The surface this binder covered on its target, a GNAT family N-acetyltransferase, had two parts: a helical patch with exposed aromatic and aliphatic side chains, and a neighbouring loop rich in arginine and lysine. All structures and outcomes here were computed, and none has been tested experimentally.

Target sequence: MQNIKIIQEKLTAKGIKLVIKEKKKEIGRVYLYFLNNDLHKKPFCYFEDLFVAKNFRRKGVGTRLVRESIKLAKKNKCYKIVATSRHFNETAHVFYKWLGFKNHGLEFRVDLPHA

Starting minibinder, 94 residues: MEEDKEIRKVIKDMMLDFLEEMFQDYPGDESADTIIEEAIDVLEGIKQSTDREDLKKEIEEGMSELKKKMGKGGLKKVKKKILKIFEKVKKILN

A model of the two together, with the target as the first chain:
């Protein structure tokens, strides 16, 4: 092949934000993305940006959000759910492991100036 | 030696809620002493939630170890010690 070029073929995804509010204020949230490609019949769920407001910590908000995320991923027929954290740390590792995640490998990241 | 399944879930959830707090990046200063005090509060709550003497003894040992670190601690080392204590409690909770 003398003229090799990259062809772009578009894919679609959907996202859902799970949020807990008290008195119209967001006290906890997480984002879920449901991603497919042509190699898999089932989507996977990408779980991102779990957050709990400081004044509402230790009230089960984070655990509830993770458990609901797993339920929703199962409802959407996902074959896996992948969680990320901003930093690889032992505390987050234990938290996710106790909720059924396994350490599957390393995350690699490049920061982009316009992102 | 069978503790109610619901009590084990409550105890595990108390530790999970604290683990979630420890890994979140909240704005402002967190001191090692504050985290120790909060971990002791969680461990005391667990001790009050069980009749199991093996669990109570592990918790008392863990609280004693944390009290010895008051005023001495780097935050990272304190968090690591708390994780070790919680893992031991979870193993006993089985």
């Amino acid at each position: 092949m003398q003229n090799i070029k990259i062809i772009q073929e578009k894919l679609t995804a959907k996202g859902i934000k799970l949020v807990i509010k008290e008195k119209k204020k967001e006290i906890g949230r997480v984002y879920l993305y449901f991603l497919n490609n042509d190699l898999h019949k089932k989507p996977f769920c990408y779980f991102e940006d779990l957050f709990v407001a400081k004044n509402f910590r230790r009230k089960g908000v984070g655990t509830r959000l993770v458990r609901e995320s797993i339920k929703l991923a199962k409802k959407n027929k996902c074959y896996k759910i992948v969680a990320t954290s901003r930093h690889f740390n032992e505390t987050a590792h234990v938290f996710y492991k106790w909720l059924g995640f396994k350490n599957h490998g390393l995350e690699f990241r490049v920061d982009l100036p316009h992102a | 030696m069978e503790e109610d399944k619901e009590i084990r879930k409550v105890i595990k959830d108390m530790m999970l809620d604290f683990l979630e707090e420890m890994f979140q990046d909240y704005p402002g200063d967190e001191s090692a002493d504050t985290i120790i005090e909060e971990a002791i509060d969680v461990l005391e709550g667990i001790k009050q939630s069980t009749d199991r003497e093996d669990l109570k003894k592990e918790i008392e040992e863990g609280m004693s170890e944390l009290k010895k670190k008051m005023g001495k601690g780097g935050l990272k080392k304190v968090k690591k010690k708390i994780l070790k204590i919680f893992e031991k409690v979870k193993k006993i909770l089985n």

The binder's helix 1 spanned both parts. Its Leu16, Leu19 and Phe23 lay against the patch around target Phe95 and Trp98, while its Glu21 paired with target Arg57 and Arg58. Binder helix 4 flanked the patch. Every replacement below was in the binder, and each mutant was compared with its parent, the best design at the time.

The first mutant, with tyrosine in place of Phe18, tryptophan in place of Gln24 and phenylalanine in place of Lys90, lost much of the parent's predicted binding strength. The new loop tryptophan lay against target Arg57, and the other two positions kept their partners. However, binder Glu20, Phe23 and Phe86 each lost a contact with the helical patch, which may have outweighed the gain.

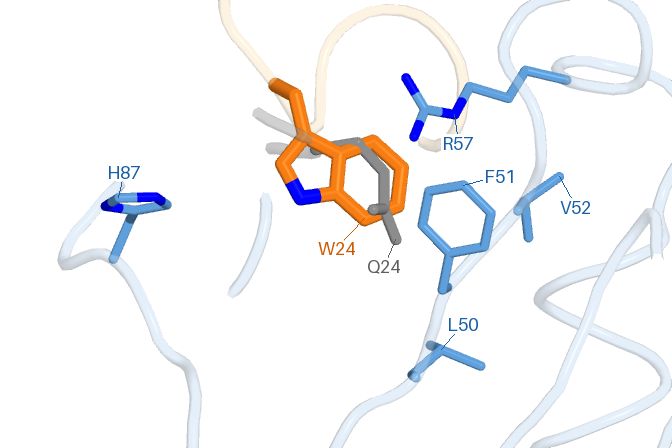
Tryptophan (orange) in place of Gln24 (gray), with target Leu50, Phe51, Val52, Arg57 and His87 in blue. Dashes in these pictures mark polar contacts in a single prediction; the discussion ignores those that don't recur across predictions.

With glutamate in place of Asp13, aspartate in place of Glu21 and alanine in place of Tyr26, predicted affinity declined. Position 13 still paired with target Arg67, but the shorter Asp21 lost the salt bridge to target Arg57. Alanine gave up all the tyrosine's contacts along the target loop, including a hydrogen bond to the Val52 backbone. Either loss could have mattered.

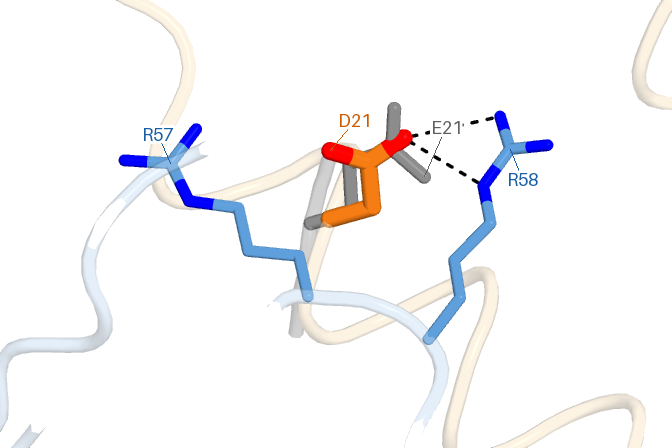
Aspartate in place of Glu21, with target Arg57 and Arg58.

Glutamate in place of Asp29 seemed to leave modelled affinity about where it was. Neither acid made a steady target contact from this loop position, and the parent was retained.

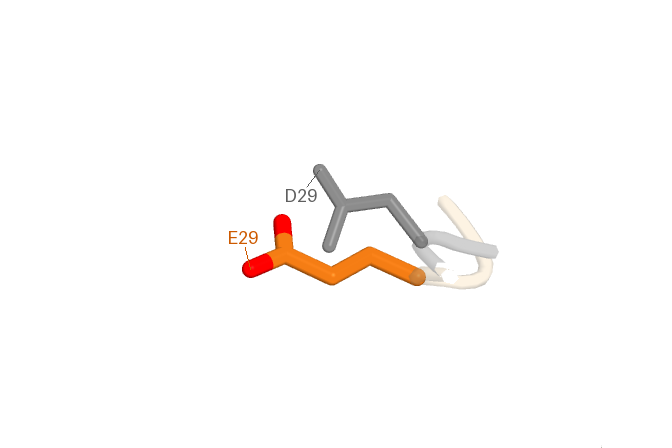
Glutamate in place of Asp29, with no target residue close enough to draw.

When isoleucine was put in place of Leu16, binding was predicted to weaken sharply. It still touched target Phe95, Trp98 and Leu99 and added Thr63, but binder Lys12 lost its hydrogen bond to the target Trp98 backbone. Isoleucine branches next to the backbone and suits a helix less well than leucine, so it may have changed how helix 1 sat.

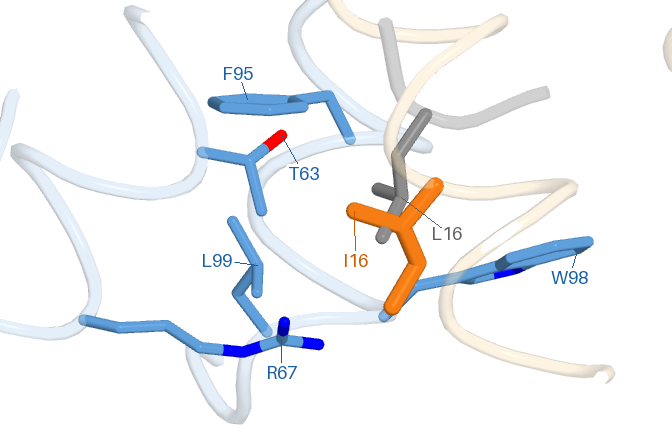
Isoleucine in place of Leu16, with target Thr63, Arg67, Phe95, Trp98 and Leu99.

Leucine in place of Phe18 counted as an upgrade to predicted binding, and this mutant became the parent. The ring on helix 1 had rested against target Arg58, which leucine only grazed, and binder Glu21 lost its salt bridge to that arginine. These lost contacts did not explain the gain.

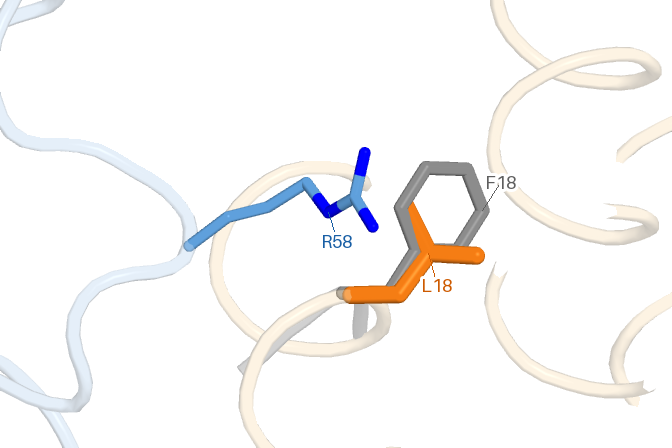
Leucine in place of Phe18, with target Arg58.

The modelled interaction lost a great deal of strength with aspartate in place of Glu21 and lysine in place of Met22. The binder could no longer be placed reliably. In the parent, these helix 1 residues had met target Arg57 and Thr91 respectively, so shortening the acid while charging a hydrophobic contact may have disturbed both parts of the site.

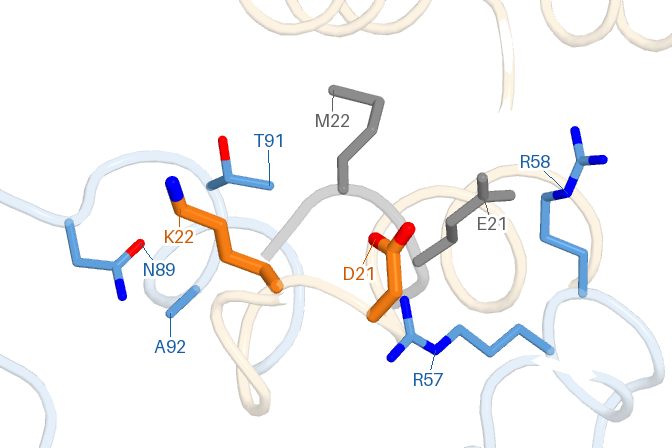
Aspartate in place of Glu21 and lysine in place of Met22, with target Arg57, Arg58, Asn89, Thr91 and Ala92.

For glutamate in place of Gln24 and asparagine in place of Asp41, computed affinity showed no real departure from the parent. Glu24 made hydrogen bonds around target Asn89, Glu90 and Thr91, while position 41 on helix 2 lost a marginal touch on target Arg58. Binder Glu20 and Glu21 lost some packing, perhaps cancelling the new bonds. Neither replacement was kept.

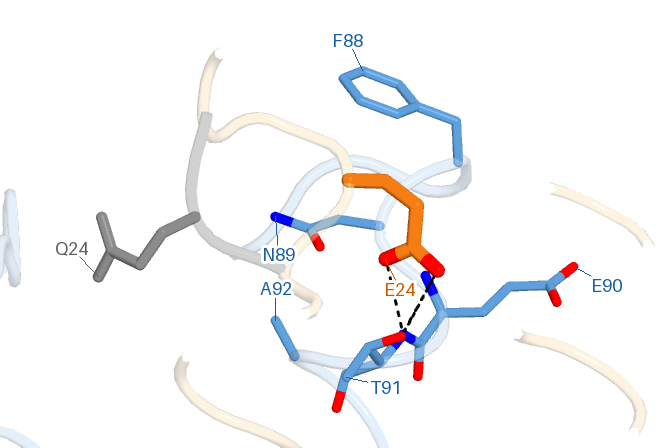
Glutamate in place of Gln24, with the old binder laid onto the new pose beside target Phe88 through Ala92.

Lysine in place of Glu21, proline in place of Phe23 and leucine in place of Lys90 appeared to leave predicted affinity far lower. No dependable pose emerged. Lysine put a positive charge where an acid had faced target Arg57, proline removed a ring from the helical patch and could have distorted helix 1, and leucine altered a contact with target Trp98. Their effects could not be separated.

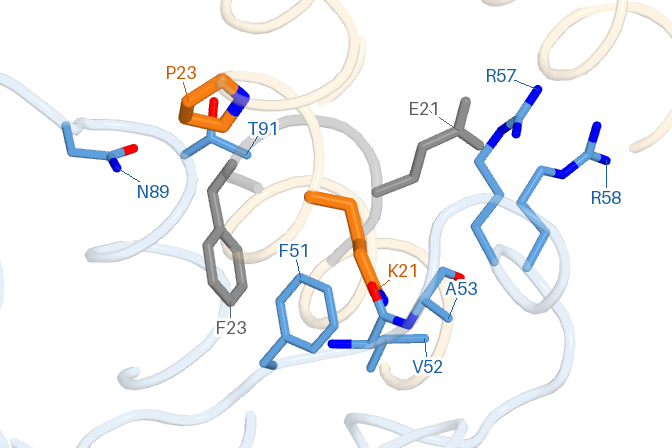
Proline in place of Phe23 and lysine in place of Glu21, laid onto the parent's pose near target Phe51, Val52, Arg57, Arg58 and Thr91.

With tyrosine in place of Leu19 and threonine in place of Lys90, binding was expected to weaken greatly. The binder's position became uncertain. Its Leu19 had fitted among target Thr91, Phe95 and Trp98, where a larger ring with a hydroxyl may have lacked room, though the helix 4 replacement could also have contributed.

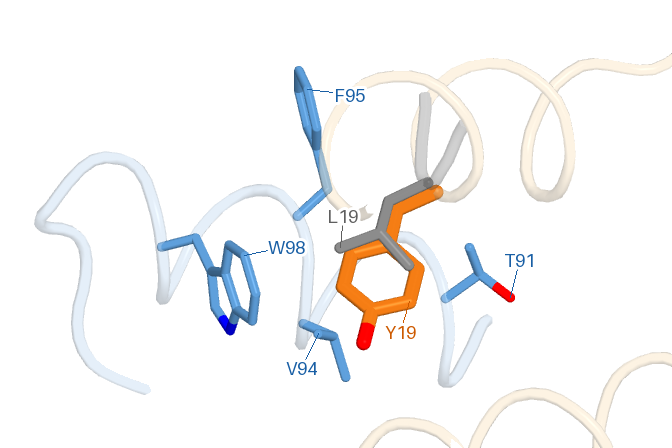
Tyrosine in place of Leu19, with target Thr91, Val94, Phe95 and Trp98.

Phenylalanine in place of Gln24 with histidine in place of Lys79 amounted to a neutral change for predicted binding, and was not kept. The ring settled against target Leu50, Phe51, Val52 and Arg57, while position 79 on helix 4 still only brushed target Thr91. Binder Leu19 lost contact with target Phe95, so one piece of packing may have been traded for another.

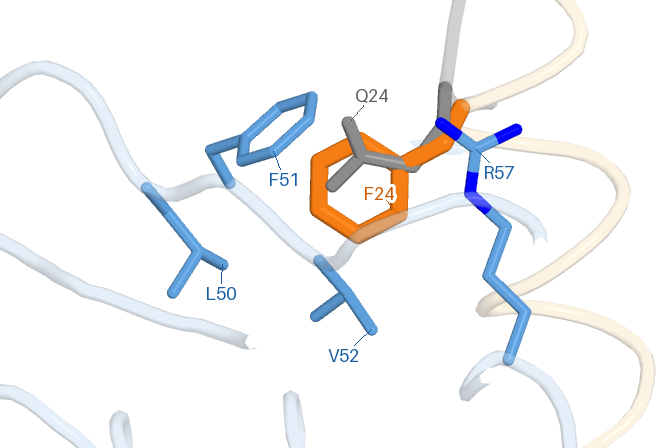
Phenylalanine in place of Gln24, with target Leu50, Phe51, Val52 and Arg57.

The mutant with valine in place of Leu16 and arginine in place of Glu87 made a far weaker predicted interaction. Valine kept the leucine's partners, but binder Lys12 stopped packing against target Trp98. On helix 4, Arg87 paired with target Glu90, abandoning target Lys97 and Trp98. As with isoleucine, branching near the backbone at position 16 was a plausible cause, though not isolated here.

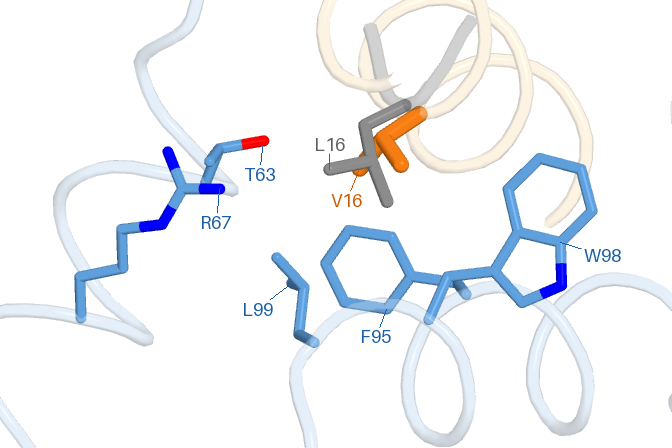
Valine in place of Leu16, with target Thr63, Arg67, Phe95, Trp98 and Leu99.

Alanine in place of Leu19 and tryptophan in place of Phe23 brought a steep decline in computed affinity. The complex had no trustworthy arrangement. Both original side chains had touched target Thr91 and Phe95, so shrinking one probably left a gap, while enlarging the other may have caused crowding.

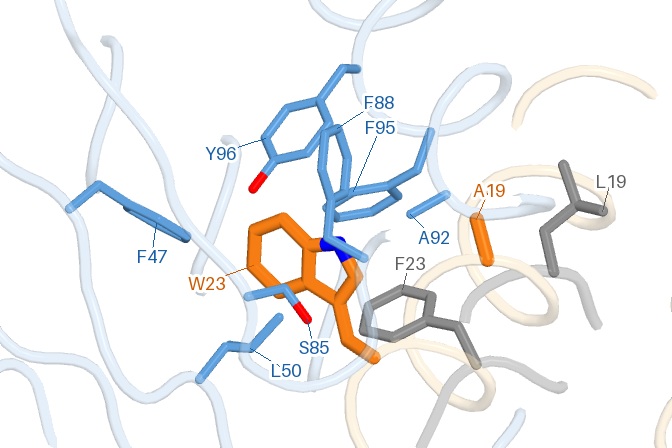
Tryptophan in place of Phe23 and alanine in place of Leu19, with target residues including Leu50, Phe88, Ala92, Phe95 and Tyr96.

Glutamate in place of Asp29, now on the Leu18 parent, again seemed to leave predicted affinity unchanged and was not kept. This time the longer acid formed a salt bridge with target Lys54. Such pairs often add little when water competes for both charges.

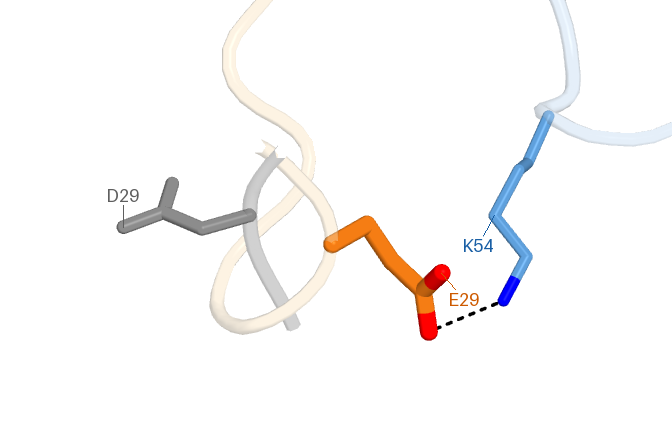
Glutamate in place of Asp29, with target Lys54.

When glutamine went in place of Glu20, binding was predicted to persist much as before, so the parent stayed. The amide on helix 1 still lay against target Val52 and Phe95, suggesting that the charge was dispensable. Binder Gln24 gained a hydrogen bond to the target Val52 backbone, while binder Glu87 lost its salt bridge to target Lys97.

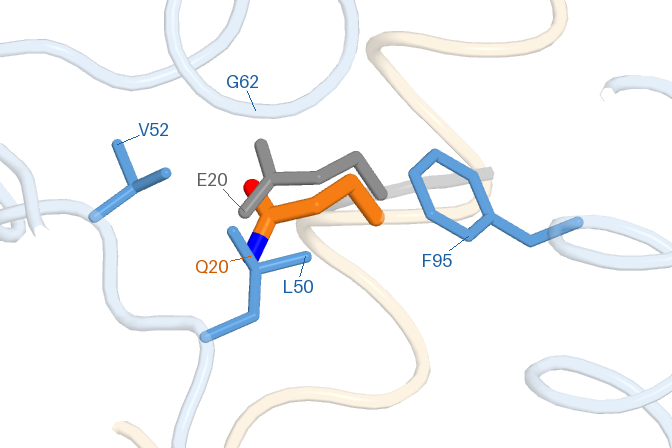
Glutamine in place of Glu20, with target Leu50, Val52, Gly62 and Phe95.

Isoleucine in place of Lys12 with methionine in place of Lys90 was a major downgrade to modelled binding. Both lysines had lain against target Trp98, and Lys12 had also hydrogen bonded to its backbone. The binder adopted a different pose in which both new residues scarcely reached the target. Lysine offers a long hydrocarbon stem and a polar tip, a combination these replacements lacked.

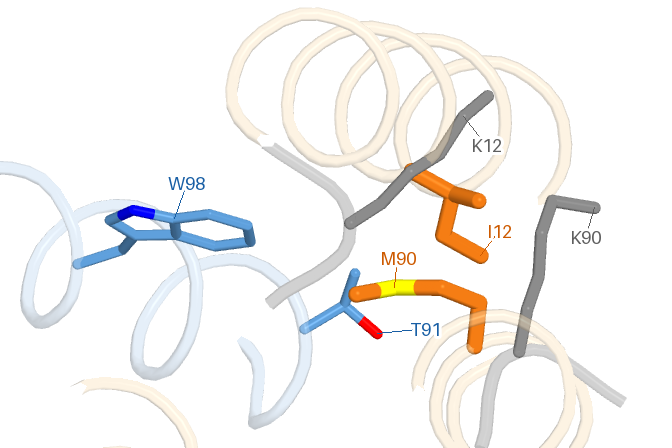
Isoleucine in place of Lys12 and methionine in place of Lys90, with the old binder laid onto the new pose near target Thr91 and Trp98.

With glutamine in place of Glu20 and histidine in place of Lys90, the predicted interaction gained strength, and both were carried forward. Gln20 retained target Val52, Gly62 and Phe95, and His90 retained target Trp98. Since glutamine alone had been neutral, the gain pointed to histidine or to the pairing. Its compact polar ring may have suited the tryptophan.

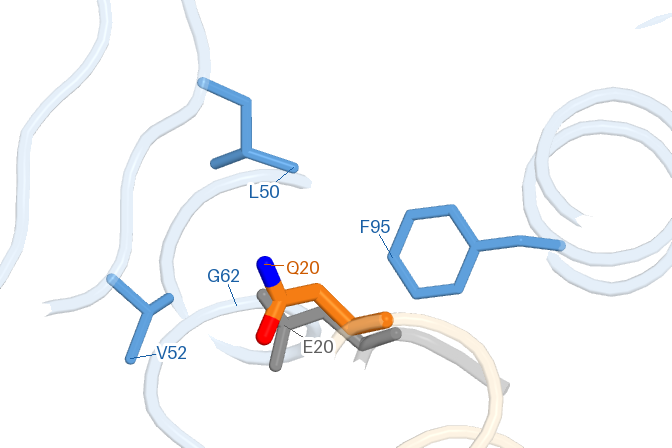
Glutamine in place of Glu20, with target Leu50, Val52, Gly62 and Phe95.

For asparagine in place of Glu21 and arginine in place of His90, predicted affinity fell far below the new parent's. Asn21 still touched target Arg57 but could not form a salt bridge, and Arg90 stayed against target Trp98. Losing the charge pair, the histidine ring or both may have been responsible, despite new helix 4 contacts with that tryptophan.

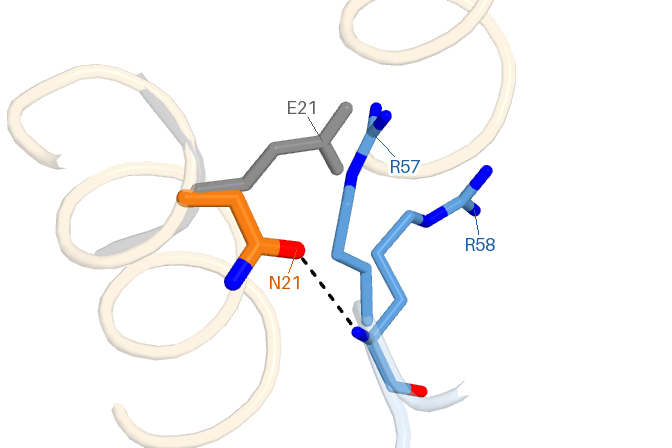
Asparagine in place of Glu21, with target Arg57 and Arg58.

Methionine in place of Phe23, valine in place of Ile35 and arginine in place of Lys80 appeared to leave computed affinity higher, and all were kept. The flexible Met23 preserved packing with target Thr91, Ala92 and Phe95, and its backbone hydrogen bonded to target Asn89. On helix 4, Arg80 turned a glancing contact with target Glu90 into a salt bridge. Position 35 on helix 2 had no steady target contact before or after. No single replacement could be credited.

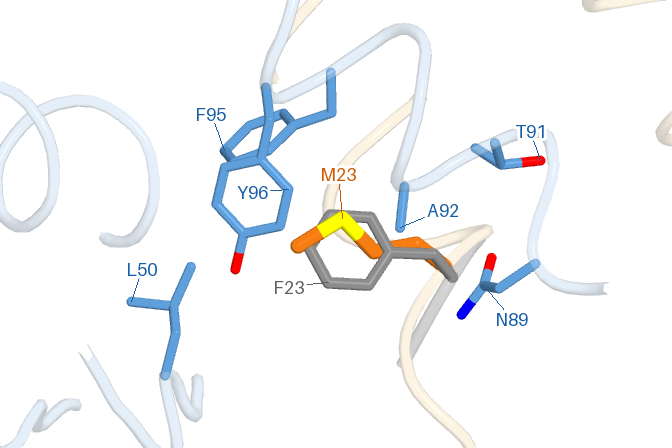
Methionine in place of Phe23, with target Leu50, Asn89, Thr91, Ala92, Phe95 and Tyr96.

With tyrosine in place of Met15, glutamine in place of Glu87 and phenylalanine in place of His90, binding was expected to weaken substantially. Both new rings touched target Trp98, but binder Leu19 lost that contact, and Gln87 no longer reached target Val94. The added bulk may have crowded the leucine away from the tryptophan.

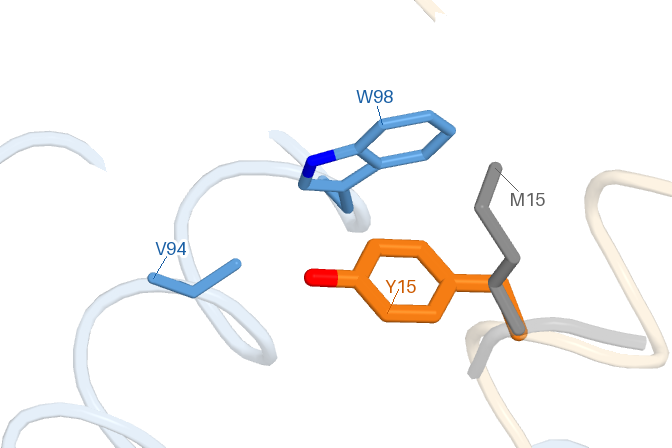
Tyrosine in place of Met15, with target Val94 and Trp98.

The best design overall carried Leu18, Gln20, Met23, Val35, Arg80 and His90. It was predicted to bind far better than the starting design, with a confidently modelled interface.

Final sequence: MEEDKEIRKVIKDMMLDLLQEMMQDYPGDESADTVIEEAIDVLEGIKQSTDREDLKKEIEEGMSELKKKMGKGGLKKVKRKILKIFEKVHKILN

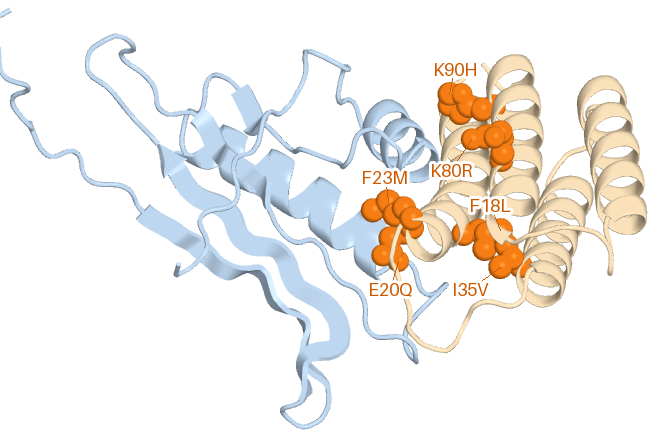
The final complex, with the target pale blue, the binder pale orange and side chains that differ from the start as orange spheres.

For this target, the predictions favored a helix laying moderately sized hydrophobic side chains across target Thr91, Phe95 and Trp98: leucine at binder positions 16 and 19, and methionine or phenylalanine at 23. Binder Lys12, Met15 and His90 completed the surroundings of target Trp98. At the edges, the favored design paired binder Glu21 with target Arg57 and binder Arg80 with target Glu90, and laid binder Tyr26 along the target loop. Leucine was preferred to phenylalanine at binder position 18, and position 20 accepted either glutamate or glutamine.

The clearest thing to avoid was isoleucine at binder position 16, with valine also suspect. Mutants that replaced Glu21, resized Leu19, removed Lys12 or put a purely hydrophobic residue at 90 also fared poorly, although each carried other replacements too. Extra contacts from binder loop positions 24 and 29 brought no clear benefit, so the predictions favored preserving the fit around target Phe95 and Trp98 over adding contacts at the rim.